The starting design was a 122-residue nanobody against a bacterial DUF2283 domain-containing protein.

Target sequence: MKVVYDAEVDVLRILFSDAAIEESDEDRPGTILDYDVEGNIVGIEILDASKRMPNPRSIEHGMMSRVAYAG

Starting nanobody: QVQLVESGGGLVQAGGSLRLSCAASGRTDSIYYIGWFRQAPGKERDIVAAIFAGGDLSYYADSVKGRFTISRDNAKNTVYLQMNSLKPEDTAVYYCNATLRGASTSDYSHSWGQGTQVTVSS

Folding the sequences together gives this model.
Amino acid sequence: MKVVYDAEVDVLRILFSDAAIEESDEDRPGTILDYDVEGNIVGIEILDASKRMPNPRSIEHGMMSRVAYAG
Amino acid sequence: QVQLVESGGGLVQAGGSLRLSCAASGRTDSIYYIGWFRQAPGKERDIVAAIFAGGDLSYYADSVKGRFTISRDNAKNTVYLQMNSLKPEDTAVYYCNATLRGASTSDYSHSWGQGTQVTVSS
Repeated sequence: MKVVYDAEVDVLRILFSDAAIEESDEDRPGTILDYDVEGNIVGIEILDASKRMPNPRSIEHGMMSRVAYAG
Repeated sequence: QVQLVESGGGLVQAGGSLRLSCAASGRTDSIYYIGWFRQAPGKERDIVAAIFAGGDLSYYADSVKGRFTISRDNAKNTVYLQMNSLKPEDTAVYYCNATLRGASTSDYSHSWGQGTQVTVSS
């Protein structure tokens, strides 16, 4: 999974797959969901991103820790 | 490579209409969307509208919603922006952008047209 801010067009992309995009749908104004031919999500596009969030150039990534198994 | 040629700009009185055209040529099968952007002097380039290759999806900025309509003629690889009820605030250079998606999620690229001036007099 990649998160990319495309400053040239002011779009934030959340990208899940290299599959070709078959269909795009708007979930909310400016939030676009991209799907492949099998209906799997390929990406999420947030248009006009600088006006929809405080700082699209700054991305914080976090993961919940998995429980470690004692051997 | 994709080349974009805009046309249809000009001088129009407030309340009037113009239709912009963006003709795409070259390798157009990679185009993810074609969008219209505008830039007034001293301002940032802002999105106006976009039309997506997948489905009948169109996006409009709030400032133009209800007044502008984006459409596509697939046979001509041409995208149109019908601009109605024009206001002096719509005065800007209008640019067409094609955003292309390659085979990899790292392989997004852009082509821009040269721009067409729209001037709305009061």

Residues are numbered sequentially along each chain, without an antibody scheme. The binder's CDR1 lay against target I21, D34 and E45, and its CDR2 covered target S24 to E26, I32 and L47. CDR3 reached target residues between K2 and I21, while the framework met target E8, V9, D48 and K51. All structures and changes in binding described here were computed, not measured.

The first variant changed G to P at position 54 and Y to K at position 59, both in CDR2. G54 had no steady contact, whereas Y59 rested on target G30 and L47 and hydrogen-bonded to R52. The predicted verdict for binding was severe impairment. No reliable pose emerged to explain why, and the starting design was retained.

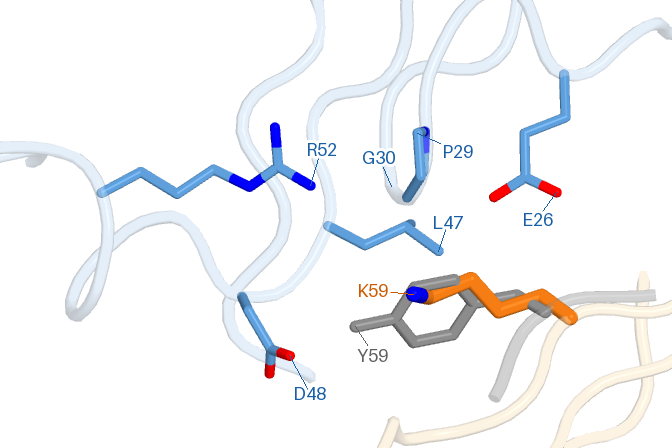
Y to K at position 59 near target G30, L47 and R52, with the old side chain gray, the new one orange and target residues blue. Dashes in these pictures mark polar contacts in a single prediction; some don't hold up in repeat predictions, and the text doesn't count them.

Next came Y to H at position 32 in CDR1, where tyrosine touched target I21, D34 and E45 and hydrogen-bonded to D34. The complex was predicted to form more readily, making this the best design so far. Histidine bonded to target E45 instead, and its smaller polar ring may have suited the acidic patch.

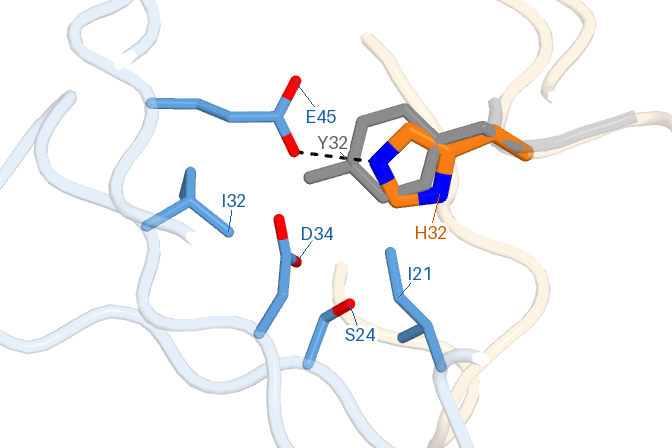
Y to H at position 32, with target I21, D34 and E45.

Another variant combined I to V at position 34, G to A at position 54 and Y to F at position 108, one in each CDR. I34 had no steady contact, G54 grazed target E22 to S24, and Y108 lay on target R13 and L15. Modelled engagement was essentially unchanged, and the variant was set aside. A54 met target E23 and F108 kept both contacts, suggesting that the tyrosine hydroxyl was dispensable.

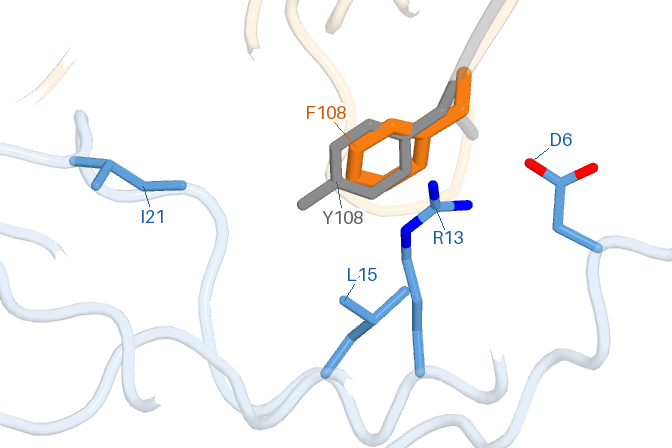
Y to F at position 108, with target R13 and L15.

H to R at position 32 was then joined by S to Q at position 58 and R to S at position 101. H32 bonded to target E45, S58 brushed E26, and R101 in CDR3 touched target I21 and bonded to the backbone of S17 and A19. This form was predicted to grip less tightly. R32 made salt bridges with target D34 and E45, but S101 lost steady contact, and the blame could not be divided.

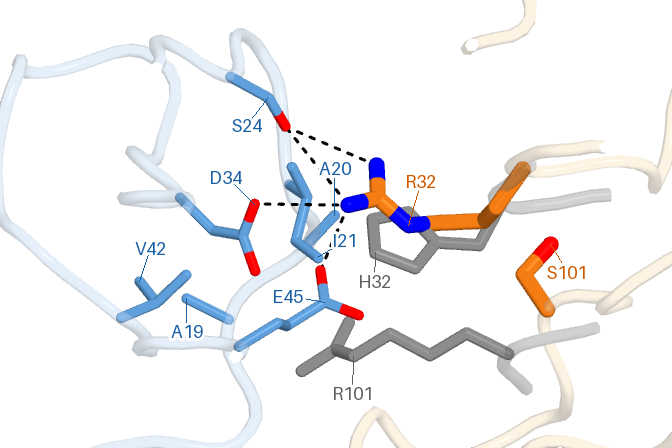
H to R at position 32 and R to S at position 101, with target A19, I21, D34 and E45.

The next variant carried G to A at position 54, G to N at position 55 and R to K at position 101. The glycines had made little or no contact, while R101 held target S17, A19 and I21. Binding was expected to be better, and all three were carried forward. K101 kept only the I21 contact, but N55 lay against target E23 and bonded to the S24 backbone, a plausible though unproven source of the gain.

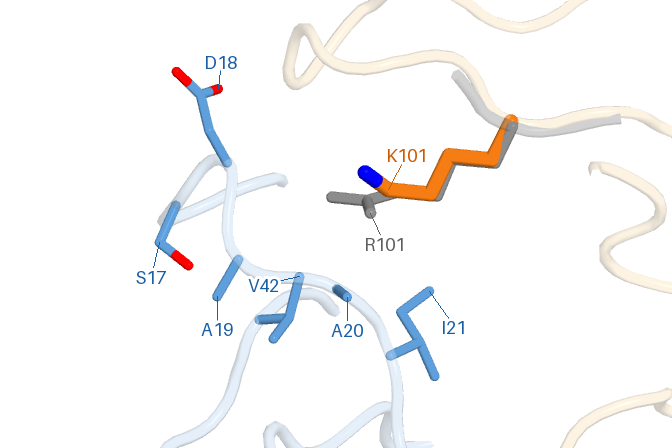
R to K at position 101, with target S17, A19 and I21.

H to R at position 32 was then tried alone, replacing a ring that touched target I21 and bonded to E45. The computed verdict was a large impairment. Arginine again formed salt bridges with target D34 and E45, so complementary charge was not enough. Accommodating its length and stripping away its water may have cost more than those bridges returned.

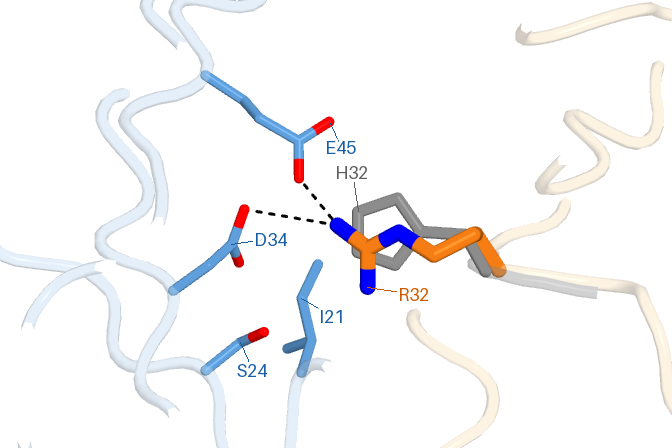
H to R at position 32, with target I21, D34 and E45.

N to W at position 97 altered a CDR3 residue that only grazed target V9. The complex was predicted to form far less readily. Tryptophan settled on V9, but binder N55 lost its hold on target E23 and S24, and binder L57 left S24. The bulky ring may have shifted the binder at CDR2's expense.

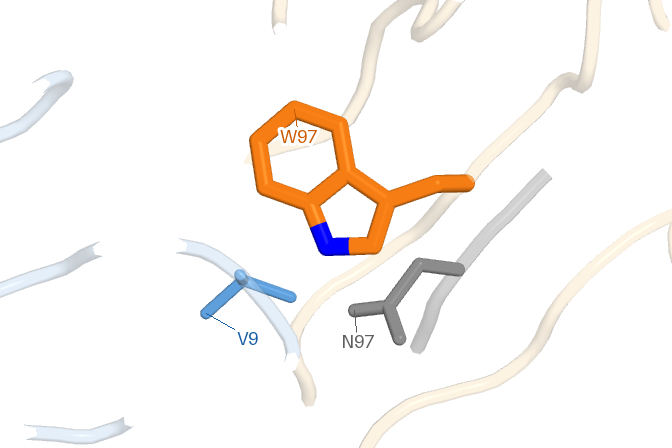
N to W at position 97, with target V9.

Y to H at position 59 was paired with Y to R at position 108. The first tyrosine contacted target G30, L47 and R52, and the second R13 and L15. The modelled outcome was a loss of engagement. H59 kept target L47 and traded the R52 bond for one to E26, while R108 found no steady partner, perhaps repelled by target R13.

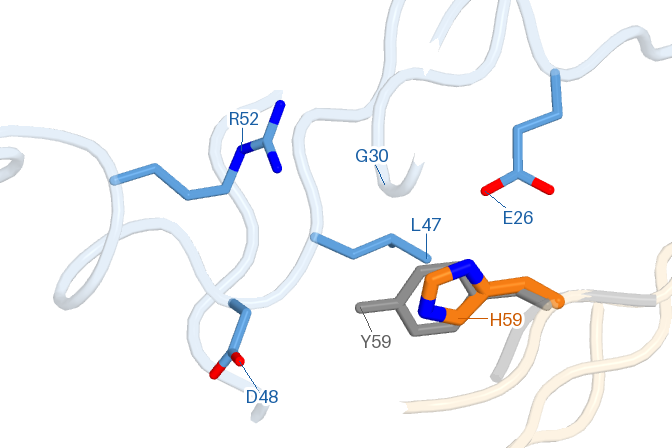
Y to H at position 59, with target E26, L47 and R52.

H to F at position 32 came with Y to W at position 108, replacing residues that met target I21 and E45, and R13 and L15, respectively. The predicted grip was much weaker. Both new rings still touched those partners, but phenylalanine could not hydrogen-bond to E45, and binder T105 lost target S17 and D18. Either loss could have contributed.

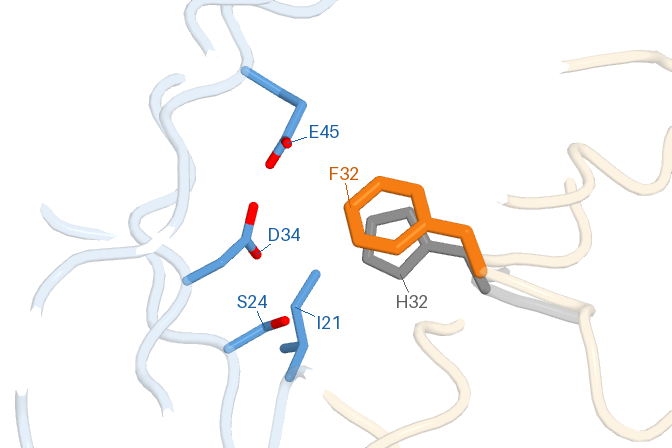
H to F at position 32, with target I21, D34 and E45.

N to Y at position 55 replaced the asparagine that touched target E23 and bonded to the S24 backbone. Binding was expected to be poorer. Tyrosine spread over target E22 to S24 and bonded to the backbone of E22 and E23, but binder Y59 lost its bond to target R52. The local gains may have disturbed the rest of the loop.

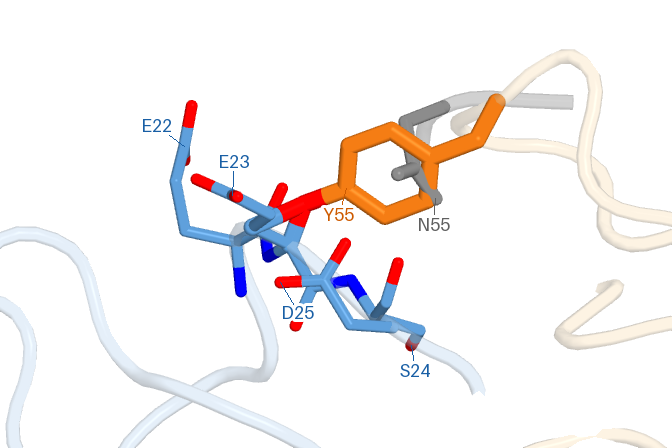
N to Y at position 55, with target E22, E23 and S24.

A CDR3 variant made S to Y at position 104, T to A at position 105 and Y to D at position 108. S104 skimmed target K2 and D18, T105 engaged K2, L15, S17 and D18, and Y108 covered R13 and L15. The predicted verdict was a major impairment. None of the new residues made more than glancing contact, suggesting that this stretch had lost its footing.

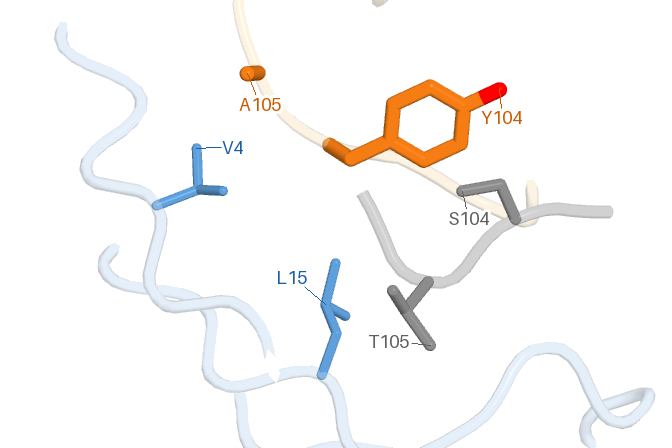
T to A at position 105 and S to Y at position 104, with target V4 and L15 and the old binder overlaid on the new pose.

T to V at position 105 replaced a residue that hydrogen-bonded to target K2 and D18 and touched L15 and S17. The complex was predicted to form about as readily, and threonine stayed. The similarly shaped valine touched all four without those bonds, so fit perhaps mattered more than polarity.

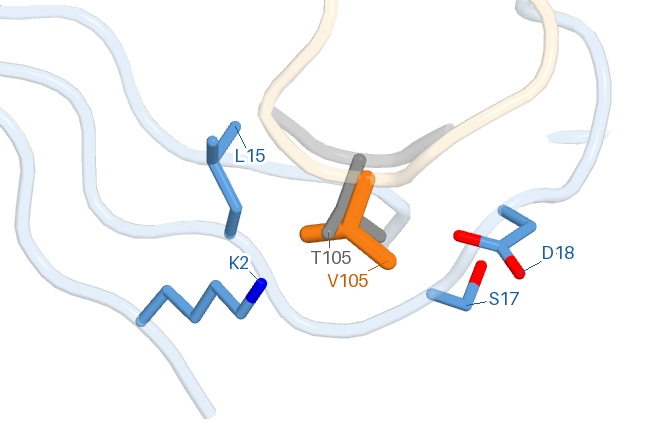
T to V at position 105, with target K2, L15, S17 and D18.

Next were A to K at position 54, Y to R at position 59 and K to I at position 101. A54 brushed target I21 to E23, Y59 contacted G30, L47 and R52, and K101 leaned on I21. The computed outcome was a heavy loss. K54 reached target E22, and I101 scarcely met I21. R59 formed a salt bridge with target D48 but sat near R52, where repulsion may have added to the cost of contacts lost by binder T105.

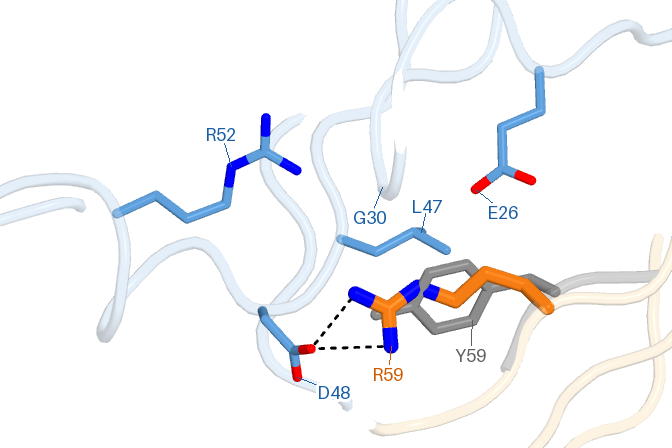
Y to R at position 59, with target L47, D48 and R52.

Y to R at position 33 in CDR1 accompanied H to N at position 110 in CDR3. Y33 lightly touched target V9, V11, R13 and E45, while H110 bonded to D6 and rested on E8 and V9. This form was predicted to grip more tightly and became the best design so far. N110 kept target D6 and E8, and R33 sat near the like-charged target R13. These contacts did not explain the gain.

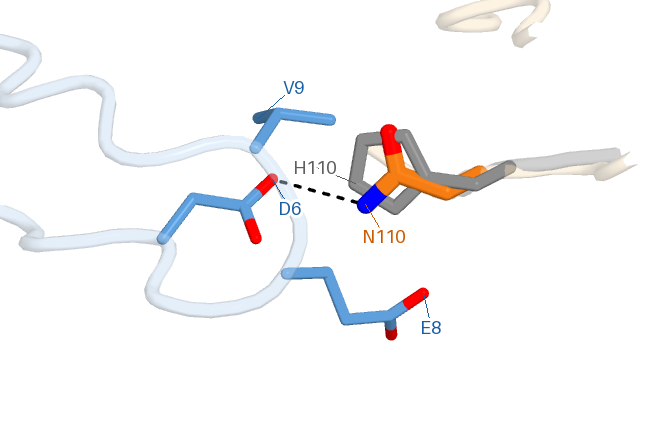
H to N at position 110, with target D6, E8 and V9.

N to Y at position 110 then replaced that asparagine beside target D6 and E8. Binding was expected to be poorer. Tyrosine kept the D6 bond and added contact with V9, leaving no obvious cause, though the site may have preferred a small side chain.

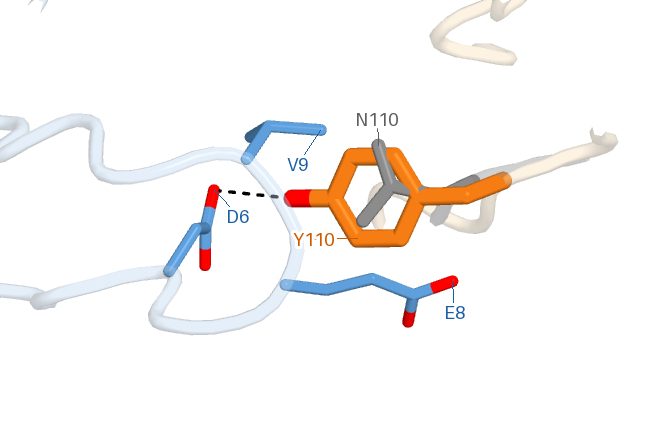
N to Y at position 110, with target D6, E8 and V9.

Another variant combined H to F at position 32, L to Y at position 57 and N to M at position 110. H32 bonded to target E45, L57 nestled against S24 to E26 and I32, and N110 bonded to D6. The predicted verdict was severe impairment. With no dependable pose, lost hydrogen bonds and crowding remained only guesses.

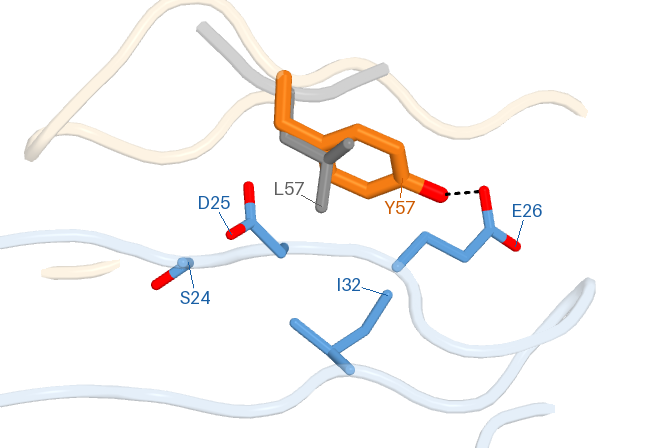
L to Y at position 57, with target S24, D25, E26 and I32.

Y to Q at position 59 and Y to K at position 108 replaced the rings on target G30, L47 and R52 and on target R13 and L15. The complex was predicted to form far less readily. Q59 kept only target L47 and K108 had no steady contact, suggesting that flexible polar chains were poor substitutes for flat rings.

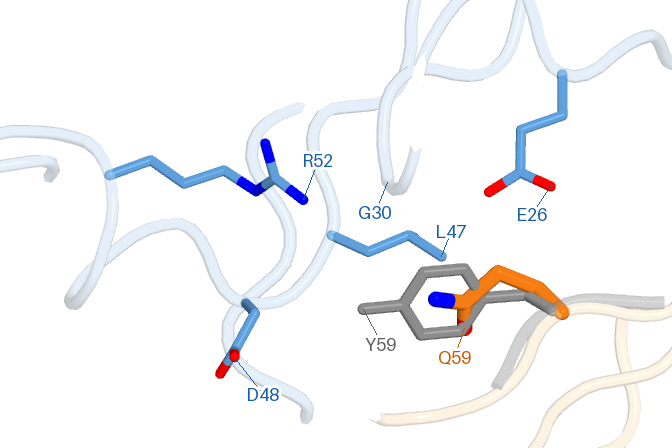
Y to Q at position 59, with target G30, L47 and R52.

The best design overall carried the new residues H32, R33, A54, N55, K101 and N110, and was predicted to bind far better than the starting nanobody.

Final sequence: QVQLVESGGGLVQAGGSLRLSCAASGRTDSIHRIGWFRQAPGKERDIVAAIFAANDLSYYADSVKGRFTISRDNAKNTVYLQMNSLKPEDTAVYYCNATLKGASTSDYSNSWGQGTQVTVSS

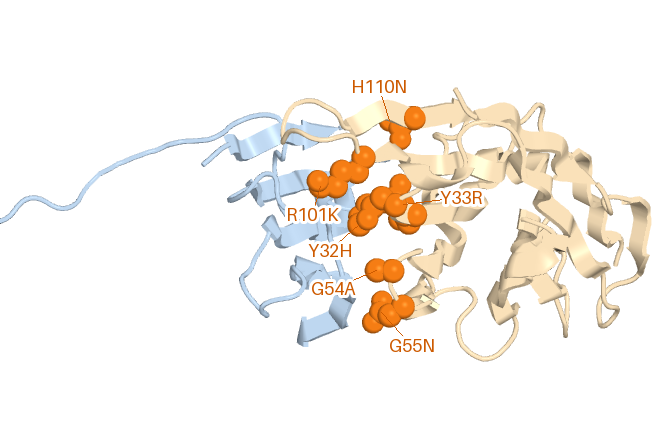
The final complex, with the target pale blue, the binder pale orange and the substituted side chains as orange spheres.

Against this target, the predictions favored compact polar side chains facing acidic patches: binder H32 at target E45, N55 at E23 and the S24 backbone, and N110 at D6 and E8. They favored aromatic rings at binder position 59, against target L47 and R52, and at 108, against R13 and L15, although both were changed only in combinations. Threonine or valine served at 105. Binder F52, L57 and the framework's F37, D46, I47 and W112 supplied further contacts, while R33, A54 and K101 arrived in groups that left their individual worth unknown. The predictions argued against arginine at 32, bulky rings at 55, 97 and 110, and charged replacements at 59 and 108. An added salt bridge or a larger contact patch was not by itself enough to improve predicted binding.